A tyrosine on a helix of the replication protein RepB, from Bacillota, gives this site its character. Its aromatic ring lies among nonpolar residues, with histidines, lysines and acidic side chains close by. A binder must therefore satisfy greasy surface and charge within a small area. The binder here is a minibinder of 92 residues, and its helix 4 supplies most of the contacts. Structures and binding outcomes alike are computed, not measured.

Target sequence: MAKEQRSNKWAFLFYRESAPENYLEILEGFHIPFILSPWHDRDINRKTGELKKAHKHGAFFFDSLKSYNQVSELIKDKLKGPAHVEPIMSPKGMYDYFVHAENPEKTQYKIDDIEIGCGFELDKFLINNNNDAMIFYQLLLT

Starting binder sequence: PEEEYVRRIAERFGLSEEEGRKVYRALRYVAEVQGEEFERLFERLLREPAEYWADVLSFGKLRILAGGEEDSDERADAISNALEIIRRVARR

The tyrosine is Tyr97 of the target. Near it are strand residues Ala11, Phe12, Leu13, Tyr15, His55 and His57, the helix residues Lys92, Gly93 and Met94, and a loop running from Pro82 to Ser90. Each step below is compared with the template, the best design so far, and an edit is carried forward only when the template changes.

## Step 1: Lys61Arg, Glu84Asp and Ala90Pro

Introducing Lys61Arg, Glu84Asp and Ala90Pro into the binder is predicted to decrease its affinity for the target, so the template stays. Lys61, on helix 4, forms a salt bridge with target Glu86. On helix 5, Glu84 has no steady contact and Ala90 only brushes Met89. The variant's placement is uncertain, so its new contacts cannot be read. Proline tends to disturb helices, which may contribute, but the edits are not separated.

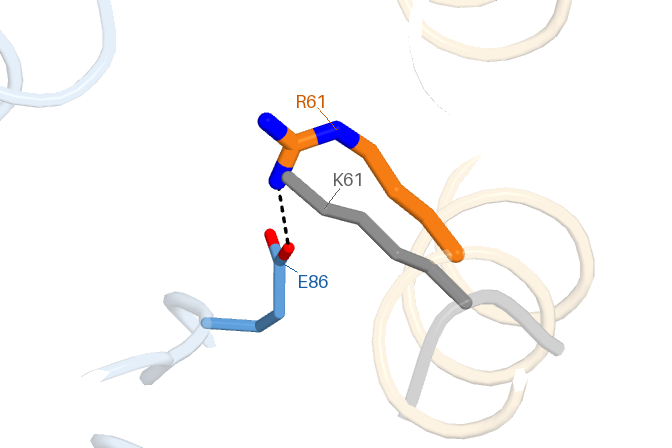
Lys61Arg beside target Glu86, with the old side chain gray, the new one orange and the target blue. Throughout, dashed lines are the polar contacts of just the one model drawn; the description keeps to bonds found in a majority of the models.

## Step 2: Glu37Pro, Tyr52Phe and Phe59Leu

Predicted affinity for the target after Glu37Pro, Tyr52Phe and Phe59Leu: improved. All three enter the template. Residue 37, in a loop, touches nothing before or after. On helix 4, Phe52 keeps Tyr52's packing on target Lys92 and Gly93 but loses its hydrogen bond to Asp96. Leu59 keeps Ile88, Met94 and Tyr97 while giving up Ala11 and Gly93. Binder Arg44 now forms a salt bridge with Asp96, which may offset the lost hydrogen bond. No single edit can take the credit.

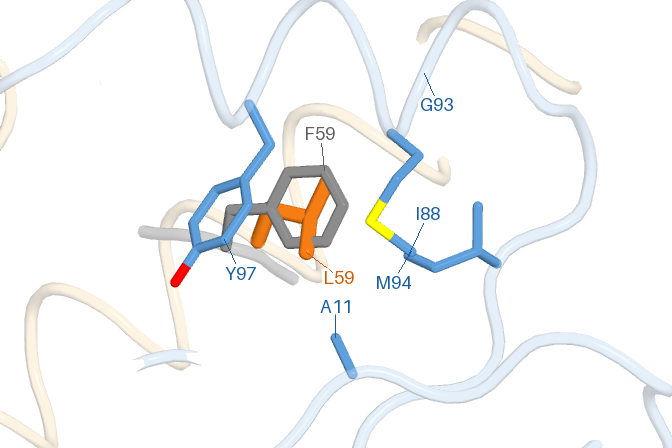
Phe59Leu with target residues Ala11, Ile88, Gly93, Met94 and Tyr97.

## Step 3: Gly35Gln and Leu83Lys

Evaluated: Gly35Gln and Leu83Lys. This binder is predicted to bind far more weakly than the template, which is kept. Gly35 sits in a loop with a marginal contact to target Arg46, and Leu83, on helix 5, grazes Glu86. The variant has no reliable placement. Lysine's charge could in principle suit Glu86, so the contacts do not explain so large a loss.

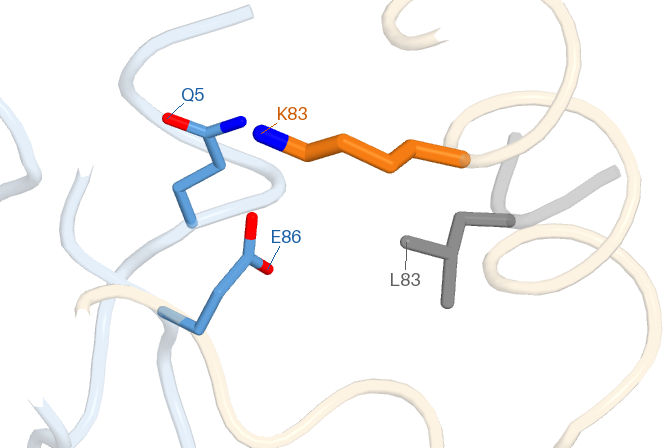
Leu83Lys, laid onto the earlier design's pose, with target residues Gln5 and Glu86.

## Step 4: Leu65Gln and Ala66Ile

Introducing Leu65Gln and Ala66Ile into the binder is predicted to decrease its affinity for the target by a large margin; neither is kept. Both positions are on helix 4. Gln65 still packs on target His84, and Ile66 still packs on Leu13 and His55, as Ala66 does. What disappears is the pair of hydrogen bonds from the backbone of residues 65 and 66 to Tyr15. The bulk added at position 66 may contribute to this, though the edits come together.

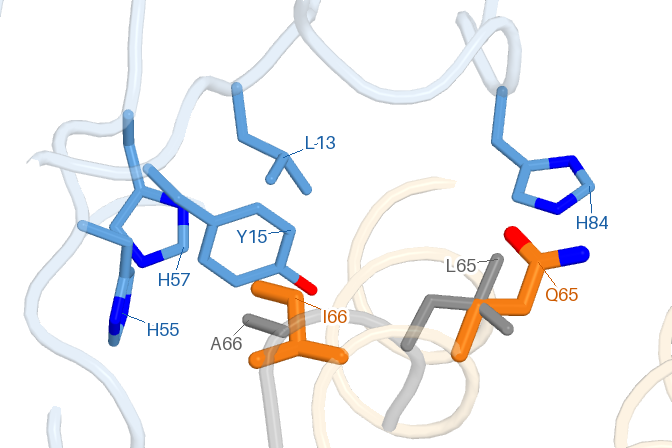
Leu65Gln and Ala66Ile with target residues Leu13, Tyr15, His55, His57 and His84.

## Step 5: Leu62Ile

Predicted affinity for the target after Leu62Ile: reduced. The template stands. Leu62, on helix 4, packs on target Ala11 and Glu86. Isoleucine keeps both and adds Leu13, while neighboring Ala66 loses its own packing on Leu13. The two side chains match in size and polarity, and the contacts nearly balance, so they do not explain the loss.

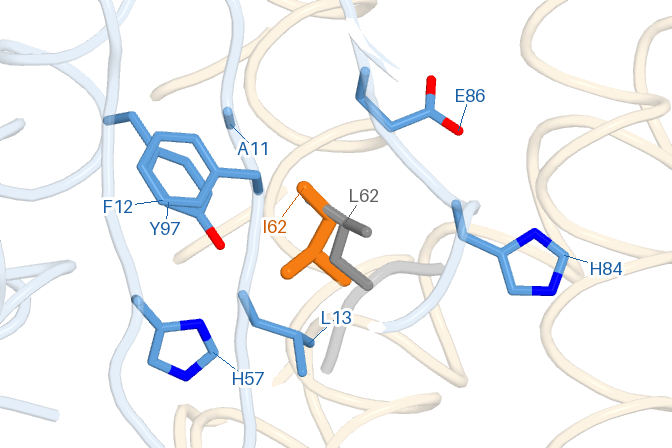
Leu62Ile with target residues Ala11, Phe12, Leu13, His57, His84, Glu86 and Tyr97.

## Step 6: Arg63Tyr, Glu69His and Glu84Ala

Evaluated: Arg63Tyr, Glu69His and Glu84Ala. This binder is predicted to bind far more weakly than the template, which is unchanged. In the template, the side chain of Arg63, on helix 4, packs on target Tyr97 and hydrogen-bonds to its backbone. Glu69, in a loop, packs on Asn45, and Glu84 has only a faint contact with Met1. The variant cannot be placed with confidence, so the cause and the edit responsible remain open.

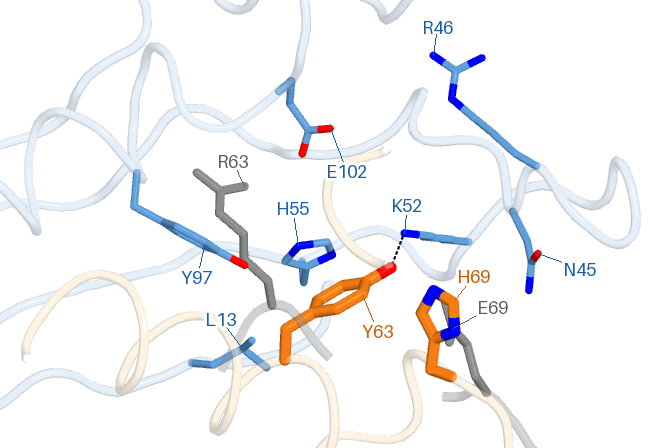
Arg63Tyr and Glu69His with target residues Leu13, Asn45, Arg46, Lys52, His55, Tyr97 and Glu102.

## Step 7: Val56Ala, Ala66Glu and Glu69Ser

Introducing Val56Ala, Ala66Glu and Glu69Ser into the binder is predicted to decrease its affinity for the target sharply, and the template remains. Val56, on helix 4, has no steady contact. Ala66 packs on target Leu13 and His55 and makes a backbone hydrogen bond to Tyr15; Glu69 packs on Asn45. The variant's pose is unreliable. A charged glutamate probably sits poorly beside Leu13, but the other edits may share the blame.

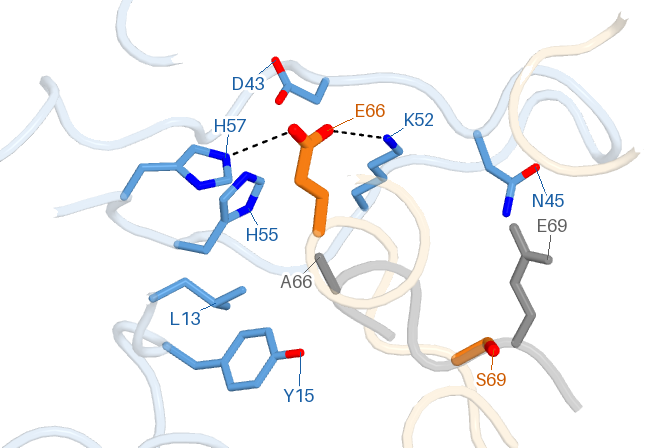
Ala66Glu and Glu69Ser with target residues Leu13, Tyr15, Asp43, Asn45, Lys52, His55 and His57.

## Step 8: Gly35Ser, Leu62Tyr and Glu84Asp

Predicted affinity for the target after Gly35Ser, Leu62Tyr and Glu84Asp: greatly reduced. None is carried forward. Gly35 and Glu84 contribute only faint contacts, to target Arg46 and Met1. Leu62 packs on Ala11 and Glu86, and tyrosine is much larger, so crowding there is a plausible cause. With no dependable pose, this stays a guess.

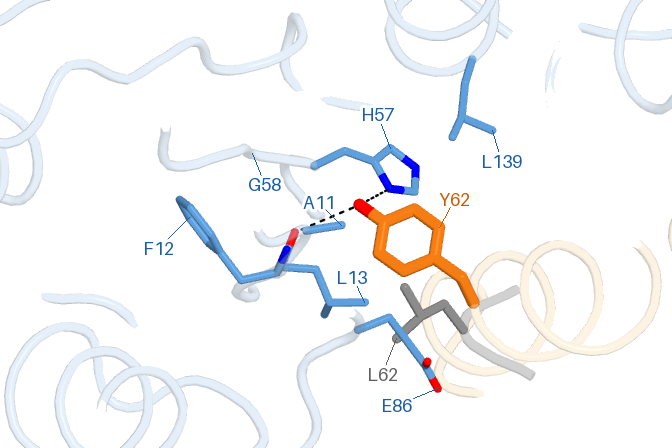
Leu62Tyr with target residues Ala11, Phe12, Leu13, His57, Gly58, Glu86 and Leu139.

## Step 9: Arg63Glu

Evaluated: Arg63Glu. This binder is predicted to bind more strongly than the template and replaces it. Arg63 packs on target Tyr97 and hydrogen-bonds to its backbone. Glu63 hydrogen-bonds to Tyr97, packs on Leu13 and His57, and forms a salt bridge with Lys52, despite lying near the like-charged Asp43. The whole pose shifts: the backbone of Val33 gains a hydrogen bond to Lys52, and Leu59 regains Ala11 but loses Ile88. The new pairing of opposite charges with Lys52 likely helps.

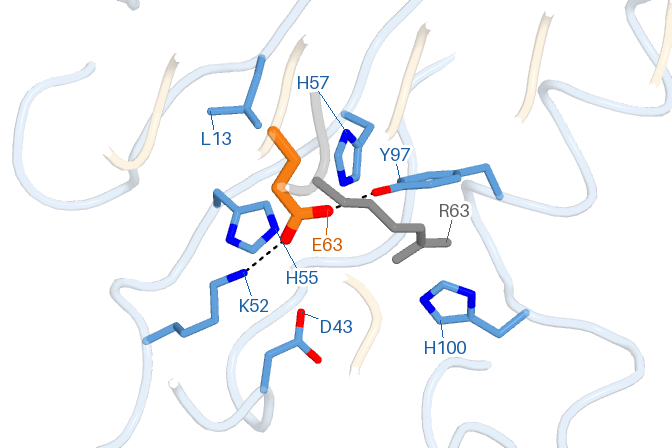
Arg63Glu with target residues Leu13, Asp43, Lys52, His55, His57, Tyr97 and His100.

## Step 10: Gln34Arg and Leu62Ile

Introducing Gln34Arg and Leu62Ile into the binder is predicted to increase its affinity for the target, and both join the template. Arg34, on helix 2, keeps Gln34's packing on target Tyr97 but loses a backbone hydrogen bond to Lys106. Ile62 keeps all of Leu62's contacts: Ala11, Phe12, Leu13, Val85 and Glu86. Nearby, Leu59 gains His57 and Lys61 gains His84. Leu62Ile alone lowers predicted affinity in step 5, but the pose has since shifted and Arg34 accompanies it here, so its own share is unknown.

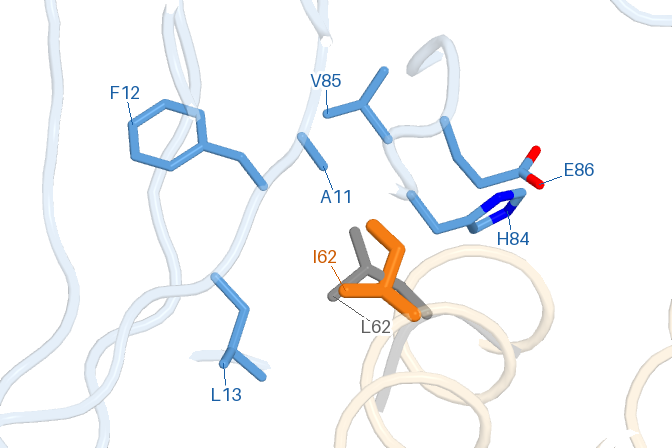
Leu62Ile with target residues Ala11, Phe12, Leu13, His84, Val85 and Glu86.

## Step 11: Leu59Glu, Leu65Glu and Leu83Met

Predicted affinity for the target after Leu59Glu, Leu65Glu and Leu83Met: greatly reduced. The template holds. Leu59 packs on target Ala11, His57, Tyr97 and Phe98, Leu65 packs on His84, and Leu83 lightly touches Glu86. No confident placement emerges for the variant. Putting a negative charge at position 59, against a largely nonpolar and aromatic surface, is a likely problem, though the edits are not tested apart.

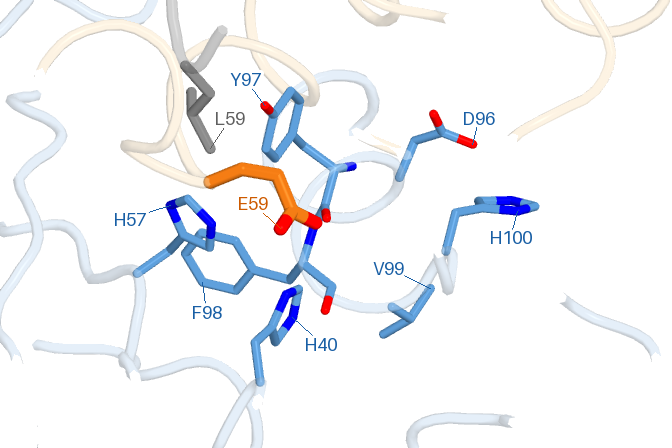
Leu59Glu, laid onto the earlier design's pose, with target residues His40, His57, Asp96, Tyr97, Phe98, Val99 and His100.

## Step 12: Ile62Met

Evaluated: Ile62Met. This binder is predicted to bind far more weakly than the template, which is retained. Met62 keeps every target contact of Ile62 and adds His84, and Ser58 gains a hydrogen bond to Glu86. However, Leu59 loses His57 and Lys61 loses His84. The longer, more flexible methionine may disturb its neighbors, but the contacts only partly account for so large a drop.

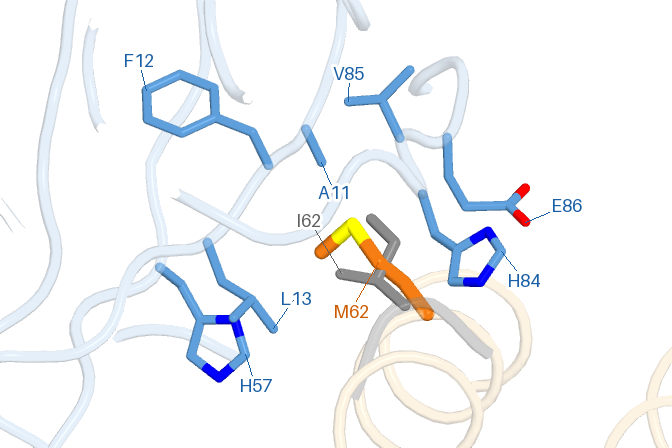
Ile62Met with target residues Ala11, Phe12, Leu13, His57, His84, Val85 and Glu86.

## Step 13: Ser58Asn

Introducing Ser58Asn into the binder is predicted to decrease its affinity for the target by a large margin, so serine stays. Ser58, on helix 4, packs on target Glu86. Asn58 does too, and its side chain adds a hydrogen bond to the backbone of Pro87. Meanwhile Leu59 loses His57, Lys61 loses His84 and Ile62 loses Phe12. The larger side chain may gain its bond at its neighbors' expense.

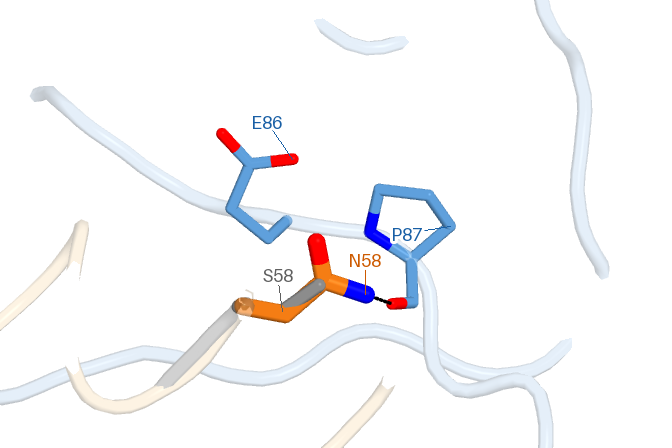
Ser58Asn with target residues Glu86 and Pro87.

## Step 14: Asp55Ala

Predicted affinity for the target after Asp55Ala: essentially unchanged. The template keeps aspartate. Asp55, on helix 4, packs on target Ile88, Met89, Ser90 and Gly93, and its side chain hydrogen-bonds to the backbone of Met89 and Ser90. Ala55 retains only the packing on Ser90 and Gly93. Burying a charged group away from water has a cost, which may cancel much of what those hydrogen bonds provide.

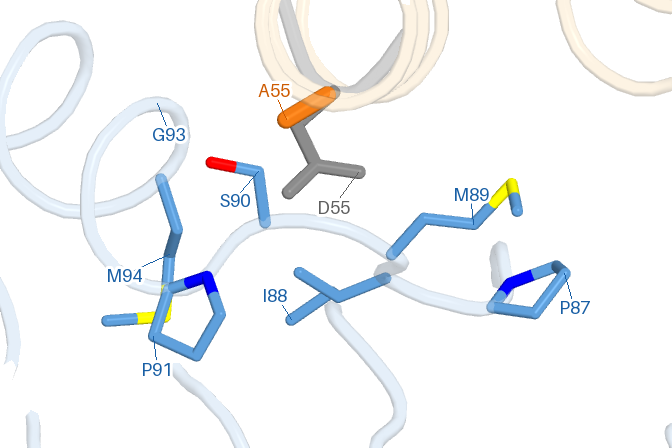
Asp55Ala with target residues Pro87, Ile88, Met89, Ser90, Pro91, Gly93 and Met94.

## Step 15: Arg34Ala and Glu48Phe

Evaluated: Arg34Ala and Glu48Phe. This binder is predicted to bind far more weakly than the template, which does not change. Arg34 packs on target Tyr97, and Glu48, in a loop, forms a salt bridge with Lys92. Alanine is too short to replace much of the arginine, and phenylalanine cannot pair with lysine's charge. Either loss could matter, but the variant's pose is unreliable and the edits are joined.

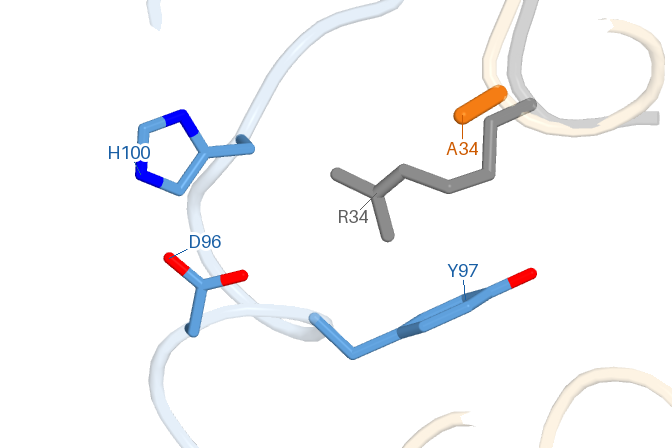
Arg34Ala, laid onto the earlier design's pose, with target residues Asp96, Tyr97 and His100.

## Step 16: Ala66Met

Introducing Ala66Met into the binder is predicted to decrease its affinity for the target strongly, and alanine remains in the template. Ala66 packs on target Leu13, Tyr15 and Pro82, with a backbone hydrogen bond to Tyr15. Met66 keeps all but Pro82. Around it, Leu59 loses His57, Ile62 loses Phe12 and Glu63 loses Leu13. The extra bulk probably unsettles this close packing.

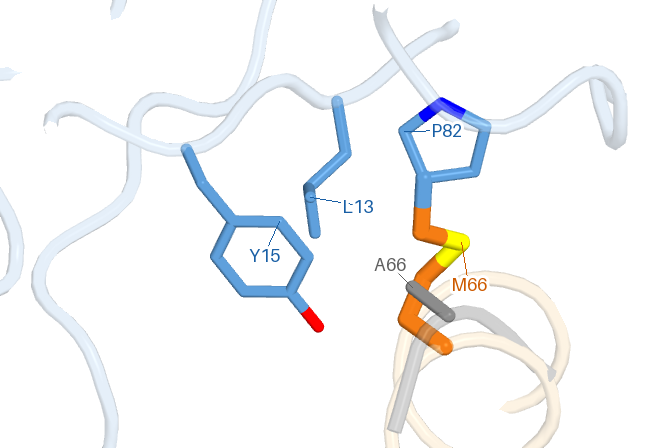
Ala66Met with target residues Leu13, Tyr15 and Pro82.

## Step 17: Asp71Glu

Predicted affinity for the target after Asp71Glu: about the same. The edit is not adopted. Asp71, in a loop, forms a salt bridge with target Lys47, and Glu71 forms it too. Leu59 loses His57, with no visible cost overall. The conserved negative charge probably explains the even result.

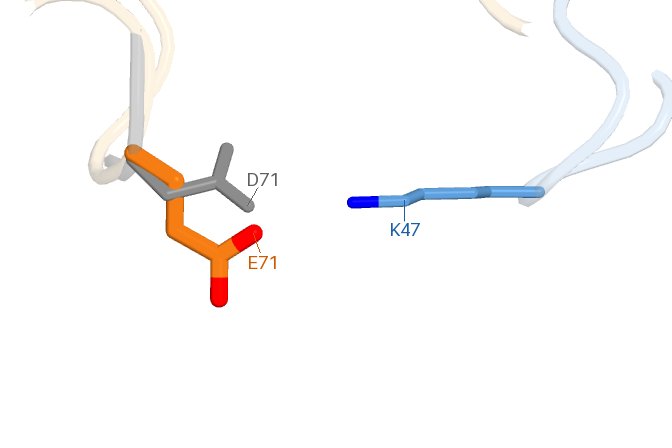
Asp71Glu with target residue Lys47.

## Step 18: Glu51Arg, Glu63Ser and Gly67Asn

Evaluated: Glu51Arg, Glu63Ser and Gly67Asn. This binder is predicted to bind far more weakly than the template, which stays in place. All three positions are on helix 4. Arg51 keeps Glu51's packing on target Ser90 but loses Met89. Ser63 keeps the hydrogen bond to Tyr97 but loses the Lys52 salt bridge and the packing on Leu13 and His57. Residue 67 makes only slight contacts either way. Losing the charge at position 63 is a likely contributor, not an isolated one.

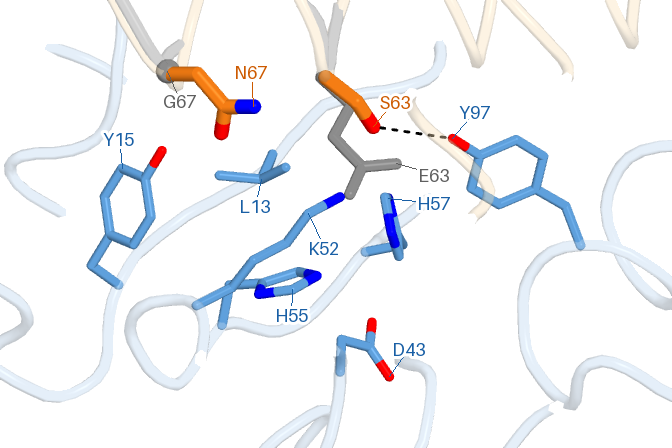
Glu63Ser and Gly67Asn with target residues Leu13, Tyr15, Asp43, Lys52, His55, His57 and Tyr97.

## Step 19: Ile62Thr and Ala66Tyr

Introducing Ile62Thr and Ala66Tyr into the binder is predicted to decrease its affinity for the target by a large margin, and neither is accepted. Thr62 packs on target Leu13 and His84 but loses Ala11, Phe12, Val85 and Glu86. Tyr66 keeps the backbone hydrogen bond to Tyr15, packs on Pro82 and His84, and adds a side-chain hydrogen bond to the backbone of His84, yet loses its packing on Leu13 and Tyr15. Threonine's smaller, more polar side chain probably suits the nonpolar patch less well.

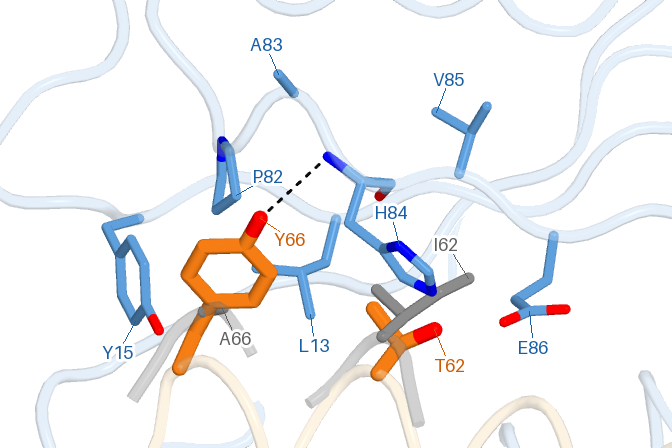
Ile62Thr and Ala66Tyr with target residues Leu13, Tyr15, Pro82, Ala83, His84, Val85 and Glu86.

## The final design and what the site wants

The best design is the template set at step 10. It carries Gln34Arg, Glu37Pro, Tyr52Phe, Phe59Leu, Leu62Ile and Arg63Glu, and its predicted affinity is far better than the starting binder's.

Final binder sequence: PEEEYVRRIAERFGLSEEEGRKVYRALRYVAEVRGEPFERLFERLLREPAEFWADVLSLGKIEILAGGEEDSDERADAISNALEIIRRVARR

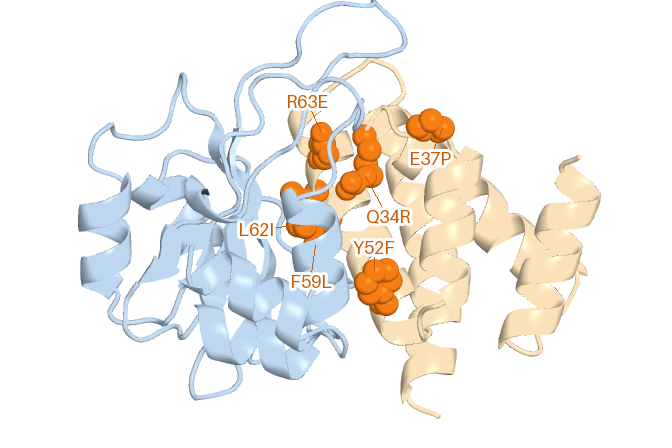
The whole final complex, with the target pale blue, the binder pale orange and the side chains that differ from the start as orange spheres.

The predictions favor a helix 4 that fits closely against target Leu13, Tyr97 and their neighbors. Position 66 wants alanine: methionine alone costs a great deal, and isoleucine, glutamate and tyrosine all appear in losing combinations. Position 62 wants a compact, nonpolar side chain. Isoleucine serves in the final design, although its benefit depends on context or on Arg34, while methionine alone fails. Position 58 favors small serine over asparagine. Leucine suits positions 59 and 65, where polar or charged replacements appear only in losing combinations.

Charge matters most clearly at position 63, where glutamate beats arginine on its own and meets target Lys52. An acidic residue at 71 answers Lys47, and aspartate and glutamate serve equally. Lys61 opposite Glu86, Glu48 opposite Lys92 and Arg34 against Tyr97 look worth keeping, though their replacements are tested only in company. Position 55 tolerates alanine. The main things to avoid are added bulk at 58 and 66, and charge facing the nonpolar patch. An extra contact is no guarantee either: Ser58Asn and Ile62Met each gain one and are still predicted to bind far more weakly.